# Substitutions in a minibinder against a DUF6527 family protein

The target was a DUF6527 family protein from Alphaproteobacteria: MKFTPVFRSILVSLRLVSRPDLTVRRAVEQPASKDLVGGEIVIVGEKTQLKWAVLKCPGGCGNIMRLPLRDRASPRWSVTADWLGRATATPSVHQKNACRAHYWIKRGRVVWCEDSWCGPSNGTHA

The starting binder was: QELIYYDVLDSGDSVMVASGESVVDASSPEEFAEALAREVRAKYPDLVSDNLYVYYEFDGNDYDVYLKDVKPQ

A model of the two together, with the target as the first chain:
Amino acid sequence: MKFTPVFRSILVSLRLVSRPDLTVRRAVEQPASKDLVGGEIVIVGEKTQLKWAVLKCPGGCGNIMRLPLRDRASPRWSVTADWLGRATATPSVHQKNACRAHYWIKRGRVVWCEDSWCGPSNGTHA
Amino acid sequence: QELIYYDVLDSGDSVMVASGESVVDASSPEEFAEALAREVRAKYPDLVSDNLYVYYEFDGNDYDVYLKDVKPQ
Repeated sequence: MKFTPVFRSILVSLRLVSRPDLTVRRAVEQPASKDLVGGEIVIVGEKTQLKWAVLKCPGGCGNIMRLPLRDRASPRWSVTADWLGRATATPSVHQKNACRAHYWIKRGRVVWCEDSWCGPSNGTHA
Repeated sequence: QELIYYDVLDSGDSVMVASGESVVDASSPEEFAEALAREVRAKYPDLVSDNLYVYYEFDGNDYDVYLKDVKPQ
């Protein structure tokens, strides 16, 4: 099943699945910064040549992160979507500057690492 | 002038340093690389790794420029 936002919303409303933190949207060209919304990760590029995955920092700081998907980049990321459009990214996202967010994206969930400076506290340790 | 989306990456680590955008006025890929590297160096003067580079796309092709390879002037 490829068309997912409506179907996912129905399942969430029926409480059959949890509301995901991050879902995938696709675009051929980079979206303008004003068109980025929280809770989405935008896969940029043509299907045969994906270039970036773009998201607002899930910690809420507003920083925009552009994860290179091309093999030429080091580090580079791989981002997939499951049948409900829930994002998985590999490896973890670790930003060295700004809010220094460090997290995994697993099946639409943001899983914060303990050394992350940004993000909802998983245990109020700071 | 061109709007360029870029990343600052450390090839020795599994971390992203920054993502950004810049308007660059240059006539060749080499001039873009030099202008962008100087801008990034000015924005992040405390970064000192020999593995830092700027990754960007121009005209459908990927480019990278190590900051250590661009002279300050």

Every structure and outcome described here came from a model's prediction, and none was measured in an experiment.

1. Each variant was built on the template, the best design so far, which at first was the starting binder. The first combined V15S, Y55Q and D64L. On strand 2, V15 had rested against target H94 and K96; on strand 3, Y55 had covered target W52, P68 and A73; and on strand 4, D64 had formed a salt bridge with target R72. The variant ranked lower, and its position on the target was uncertain. Lost nonpolar contact or the lost charge pair could have been responsible.

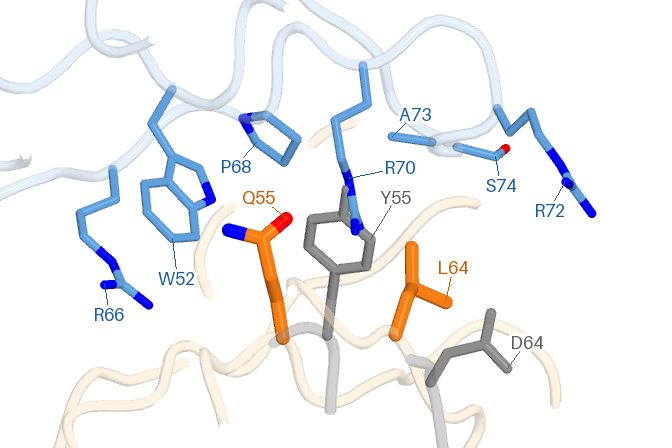
Y55Q and D64L near target W52, P68 and R72, with old side chains in gray, new ones in orange and target residues in blue. Only one of the repeated predictions is pictured each time, with dashes for its possible hydrogen bonds; the text follows the consensus of the predictions, so the two can differ.

2. D7E and L9A both fell on strand 1. D7 had hydrogen-bonded to target W52 and leaned on R66, while L9 had met target P68 and P75. Predicted binding was much weaker, and no reliable complex emerged. The longer glutamate may have crowded its site, or alanine may have left the prolines uncovered.

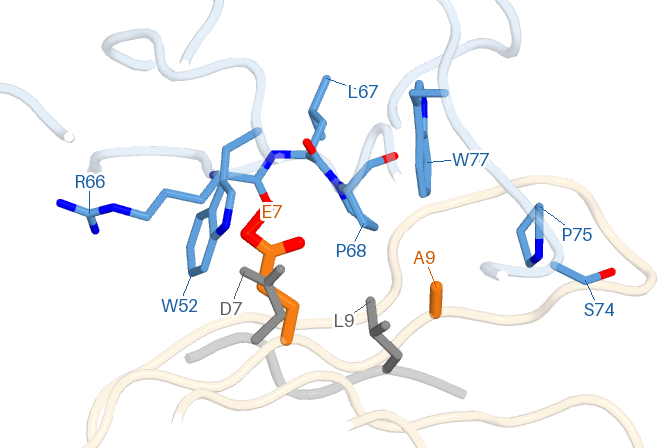
D7E and L9A beside target W52, R66, P68 and P75.

3. Next came S11D in a loop, with M16Y and V17I on strand 2. S11 had grazed target S74, and V17 had brushed target Q95, K96 and N97. M16 had nestled against target R66, L67 and W77, its backbone hydrogen-bonded to that of target H94 and K96. The calculation disfavored this variant and could not place it with confidence. A rigid tyrosine perhaps fitted poorly where flexible methionine had lain.

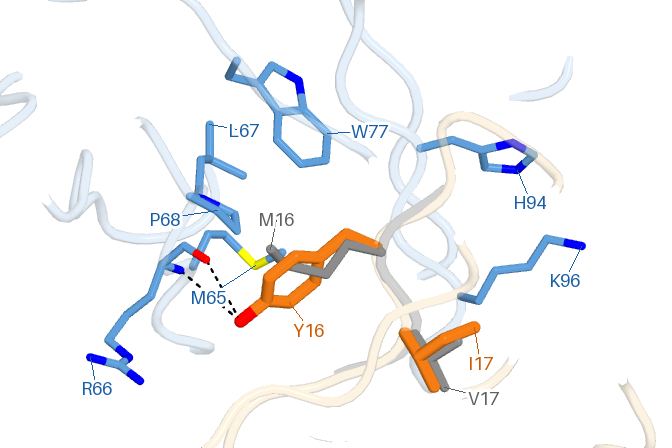
M16Y and V17I with target L67, W77, H94 and K96.

4. D7A alone removed the strand 1 carboxylate that had hydrogen-bonded to target W52, from a residue that also touched target R66. It was predicted to boost binding, and the variant became the template. Alanine sat against target W52 and P68. Binder L9 now reached target W77 and binder S19 bonded to the backbone of target I64, although binder E57 lost its packing against W52. Burying a charge beside tryptophan and proline had probably cost more than the hydrogen bond repaid.

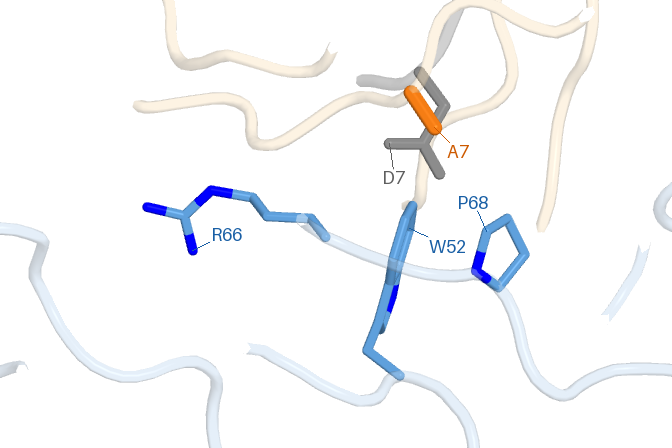
D7A among target W52, R66 and P68.

5. Y5L on strand 1 was paired with S14W on strand 2. Y5 had lain against target Q30 and R66, and S14 had only skimmed target P75. Predicted affinity was far lower, with no dependable structure to inspect. Tryptophan may have been too large for the space by the target loop, and losing the tyrosine ring may have added to the cost.

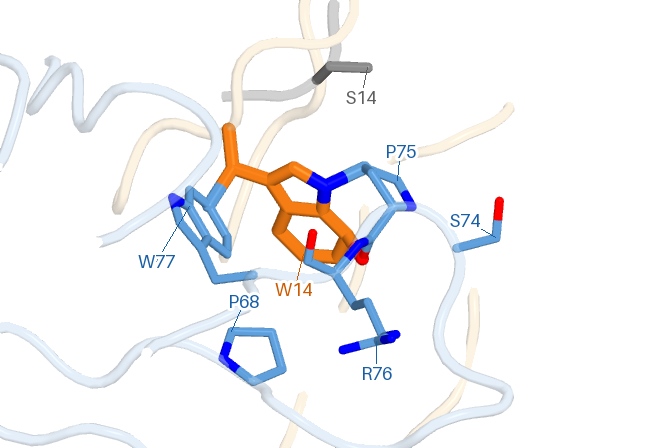
S14W near target S74, P75 and W77.

6. This variant carried M16L and D62S. The methionine had contacted target M65, R66, L67 and W77, while D62, on strand 4, had paired with target R70. It ranked far below the template, and its binding mode was unresolved. Leucine is hydrophobic too, but shorter and branched, so shape may have mattered at position 16. The missing salt bridge was an equally possible cause.

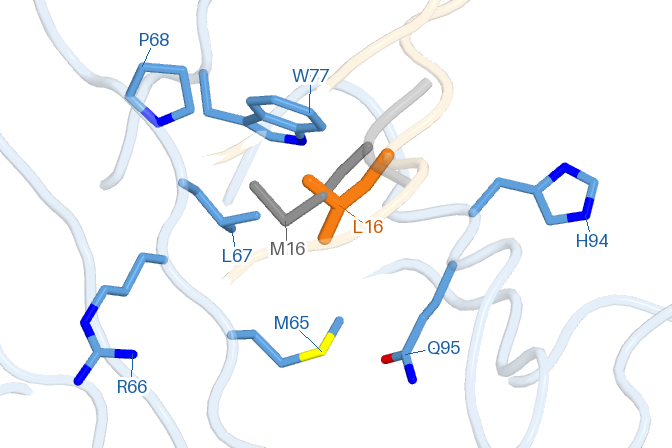
M16L with target M65, R66, L67 and W77.

7. A7H replaced only the strand 1 alanine tucked against target W52 and P68. The substitution was predicted to diminish binding sharply, and the model settled on no trustworthy arrangement. Since alanine had outranked both aspartate and histidine, this site seemed to suit a small, nonpolar side chain.

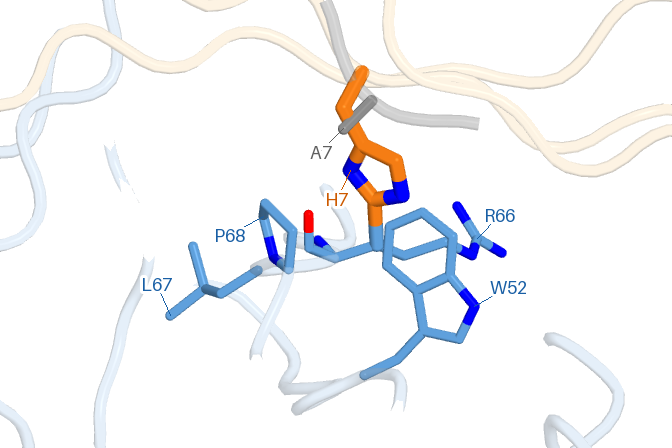
A7H beside target W52 and P68.

8. V15I, S19L and E21R all lay along strand 2. V15 had touched target K96, and S19 had hydrogen-bonded to the backbone of target I64 and R66. E21 had bonded to target S33 and formed a salt bridge with R66. The combination was strongly disfavored by the calculation, which gave no reliable contacts. Leucine lacks serine's hydroxyl, and arginine would bring a positive charge toward target R66, so either could have contributed.

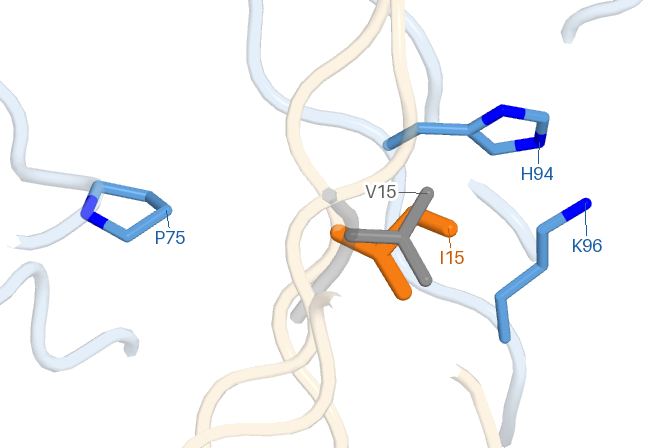
V15I near target H94 and K96.

9. Y5W and Y6I on strand 1 came with A18W on strand 2. Y5 had rested on target Q30 and R66, whereas Y6 had only brushed target W52 and R66, and A18 target N97. Predicted binding was far weaker. The binder shifted: W5 found no lasting partner, I6 met target W52 and R66, and W18 met target K96. Binder A7 left target W52 and P68, and binder L9 also left P68. The added bulk probably moved strand 1 out of its seat, and the new contacts did not compensate.

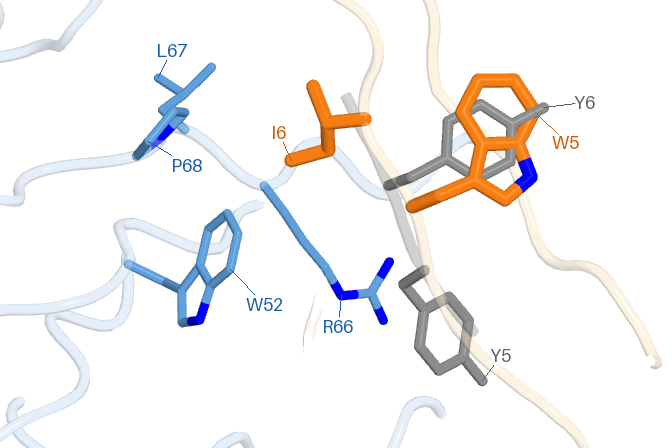
Y5W and Y6I near target W52 and R66, with the old binder laid onto the new pose.

10. S19F changed just the strand 2 serine that had bonded to the backbone of target I64 and R66. The variant ranked much lower and could not be placed reliably. A residue so close to the target's main chain likely needed to be small and able to hydrogen-bond, and the phenylalanine side chain was neither.

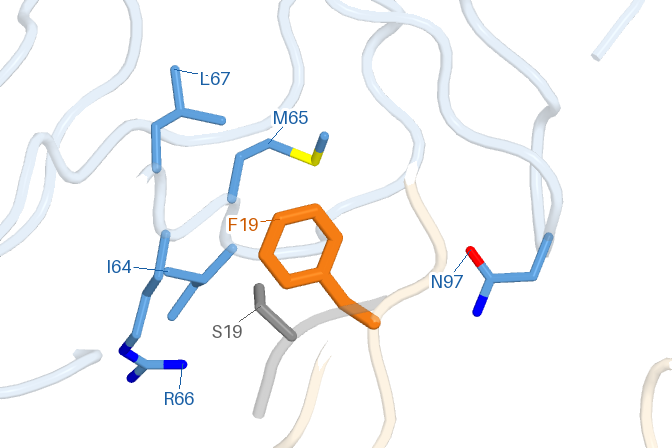
S19F alongside target I64, M65 and R66.

11. S11K altered a loop residue lying against target S74, and N61D a strand 4 residue with no persistent target contact. Predicted affinity was higher, so both entered the template. K11 still met target S74, D61 still had no steady partner, and binder E21 lost its salt bridge to target R66. These contacts did not explain the gain, and neither substitution could be credited alone.

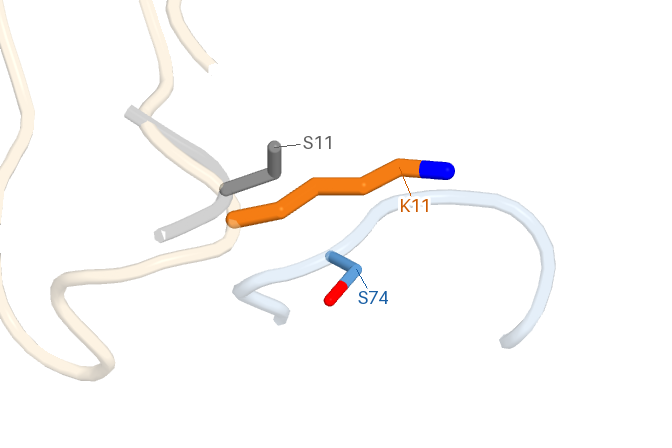
S11K next to target S74.

12. A18T was combined with Y55Q. A18 had made glancing contact with target N97, while Y55 had spread across target W52, P68, R72 and A73. The pair was predicted to diminish binding greatly. T18 had no stable contact. Q55 retained target P68 and hydrogen-bonded to target R70 and the P75 backbone, but binder Y53 lost its bond to the backbone of target S74. New polar bonds apparently could not replace a broad aromatic face. That agreed with variant 1, although Y55Q was never tested alone.

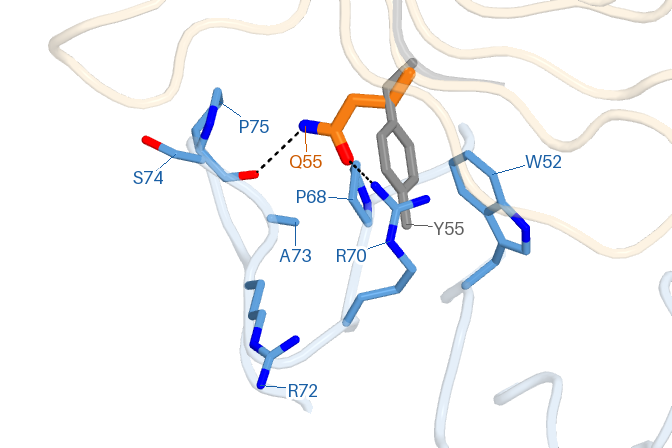
Y55Q among target W52, P68, R70 and P75.

13. Y5L now appeared by itself, replacing the strand 1 tyrosine that had leaned on target Q30 and R66. Predicted binding was weaker. Leucine kept both partners and added target W52, and binder E21 regained its salt bridge with target R66. The contacts therefore offered no clear explanation, though a flat ring may have matched this surface better than a branched chain.

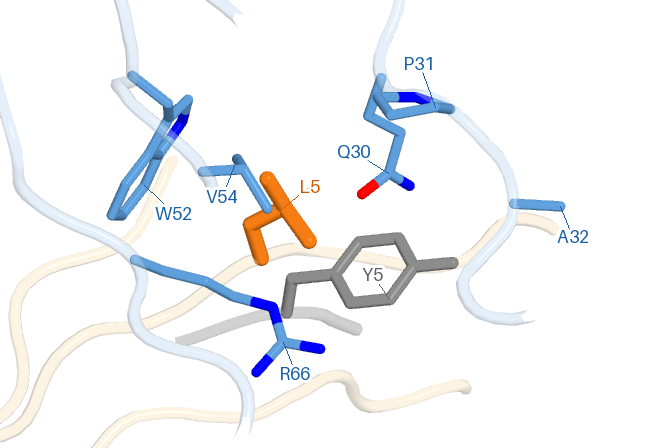
Y5L with target Q30, W52 and R66.

14. Y6W on strand 1, D13E in the loop and S14Q on strand 2 came together. Y6 had made no consistent contact, D13 had grazed target P75 and K96, and S14 had skimmed target P75, W77 and P91. The calculation strongly favored this variant, and it became the template. Q14 hydrogen-bonded to target S74 and lay against P75, while W6 only brushed target W52, and E13 target K96. Binder Y5 traded target R66 for W52, binder E21 paired with target R66, and binder L9 lost target P68. Glutamine's longer reach was a plausible contributor, but no variant isolated it.

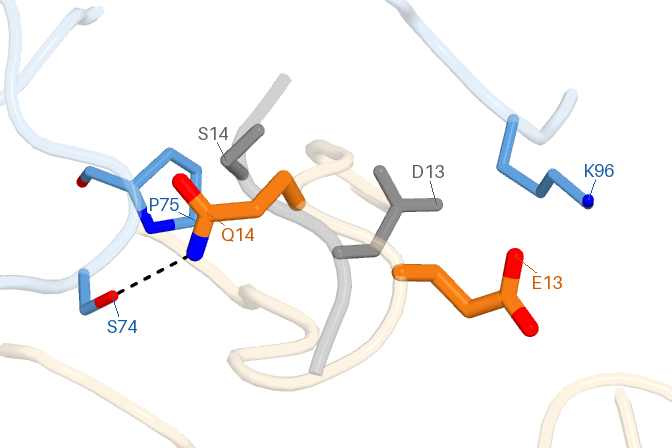
S14Q and D13E near target S74, P75 and K96.

15. A7I and D10L on strand 1 were joined by V15W on strand 2. A7 had sat against target W52 and P68, D10 had lightly touched target S74 and P75, and V15 had met target H94 and K96. Predicted affinity was much lower. I7 kept alanine's partners, L10 reached target K96, and W15 added a hydrogen bond to target H94. However, binder Q14 lost target S74 and P75, and binder Y5 lost target W52. The larger side chains may have made their contacts at their neighbors' expense.

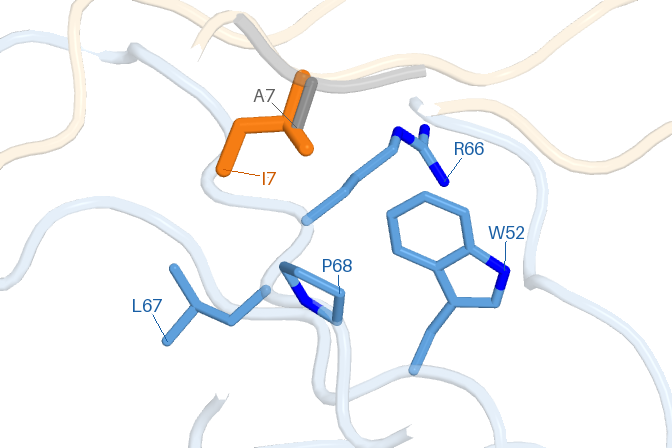
A7I beside target W52 and P68.

16. L9Q on strand 1 accompanied Y53H and E57I on strand 3. L9 had rested on target P75, and Y53 had bonded to the backbone of target S74. E57 had formed a salt bridge with target K51 and a hydrogen bond with target W52. The variant ranked far lower. Q9 bonded to the backbone of target P75, but H53 had no lasting contact and I57 merely touched target K51. Binder D62 and D64 also lost their salt bridges to target R70 and R72, suggesting that the polar contacts of strands 3 and 4 had loosened together.

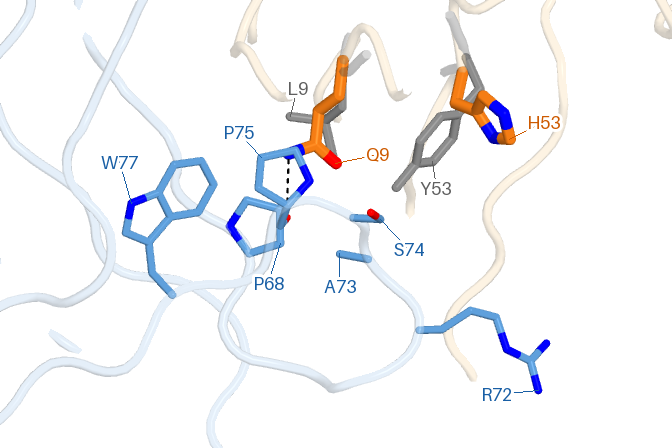
L9Q and Y53H near target S74 and P75.

17. L9F enlarged the strand 1 leucine that had lain against target P75. It was predicted to diminish binding severely. Phenylalanine touched target P68, P75 and W77, but binder Y5 lost target W52, binder M16 lost target L67, and binder Q14 exchanged its bond to target S74 for one to the R76 backbone. The ring probably acted as a wedge, disturbing the fit around it.

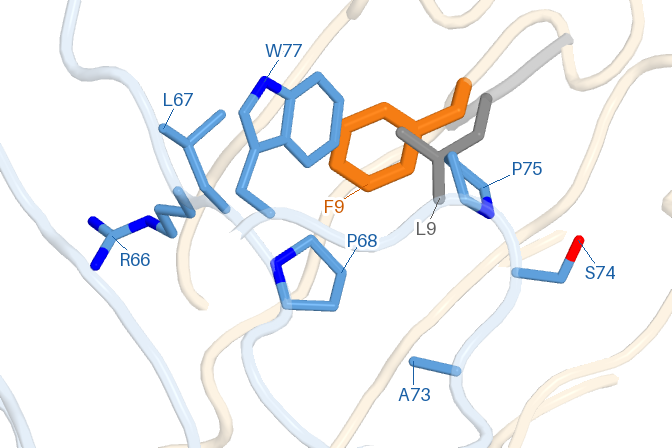
L9F among target P68, P75 and W77.

The best design overall was variant 14, which carried Y6W, D7A, S11K, D13E, S14Q and N61D and ranked far higher than the starting binder.

Its sequence was: QELIYWAVLDKGEQVMVASGESVVDASSPEEFAEALAREVRAKYPDLVSDNLYVYYEFDGDDYDVYLKDVKPQ

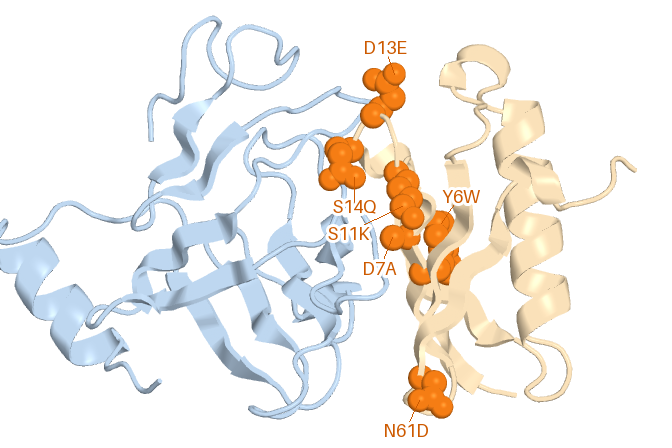
The whole final complex, with the target in pale blue, the binder in pale orange and side chains that differ from the start as orange spheres.

In this confidently modelled complex, binder strand 2 paired with the backbone of target H94 and K96 through M16, whose side chain met target L67 and W77. Nearby, the predictions favored a close nonpolar fit over target W52, P68 and P75. Single substitutions supported alanine at binder position 7, leucine over phenylalanine at 9 and tyrosine over leucine at 5, as well as a small serine at 19 against the target backbone.

On the less direct evidence of combined substitutions, the predictions favored flexible methionine at binder position 16, valine at 15, tyrosines at 53 and 55, and glutamine at 14 reaching toward target S74. They also favored keeping acids at binder positions 21, 57, 62 and 64, opposite target R66, K51, R70 and R72, respectively.

They disfavored an acid or a larger side chain at binder position 7, bulky rings at 9 and 19, and combinations that removed those acids or the ring at 55. Added contacts were a poor guide by themselves, since several variants gained some while disturbing the surrounding fit, and their predicted binding was weaker.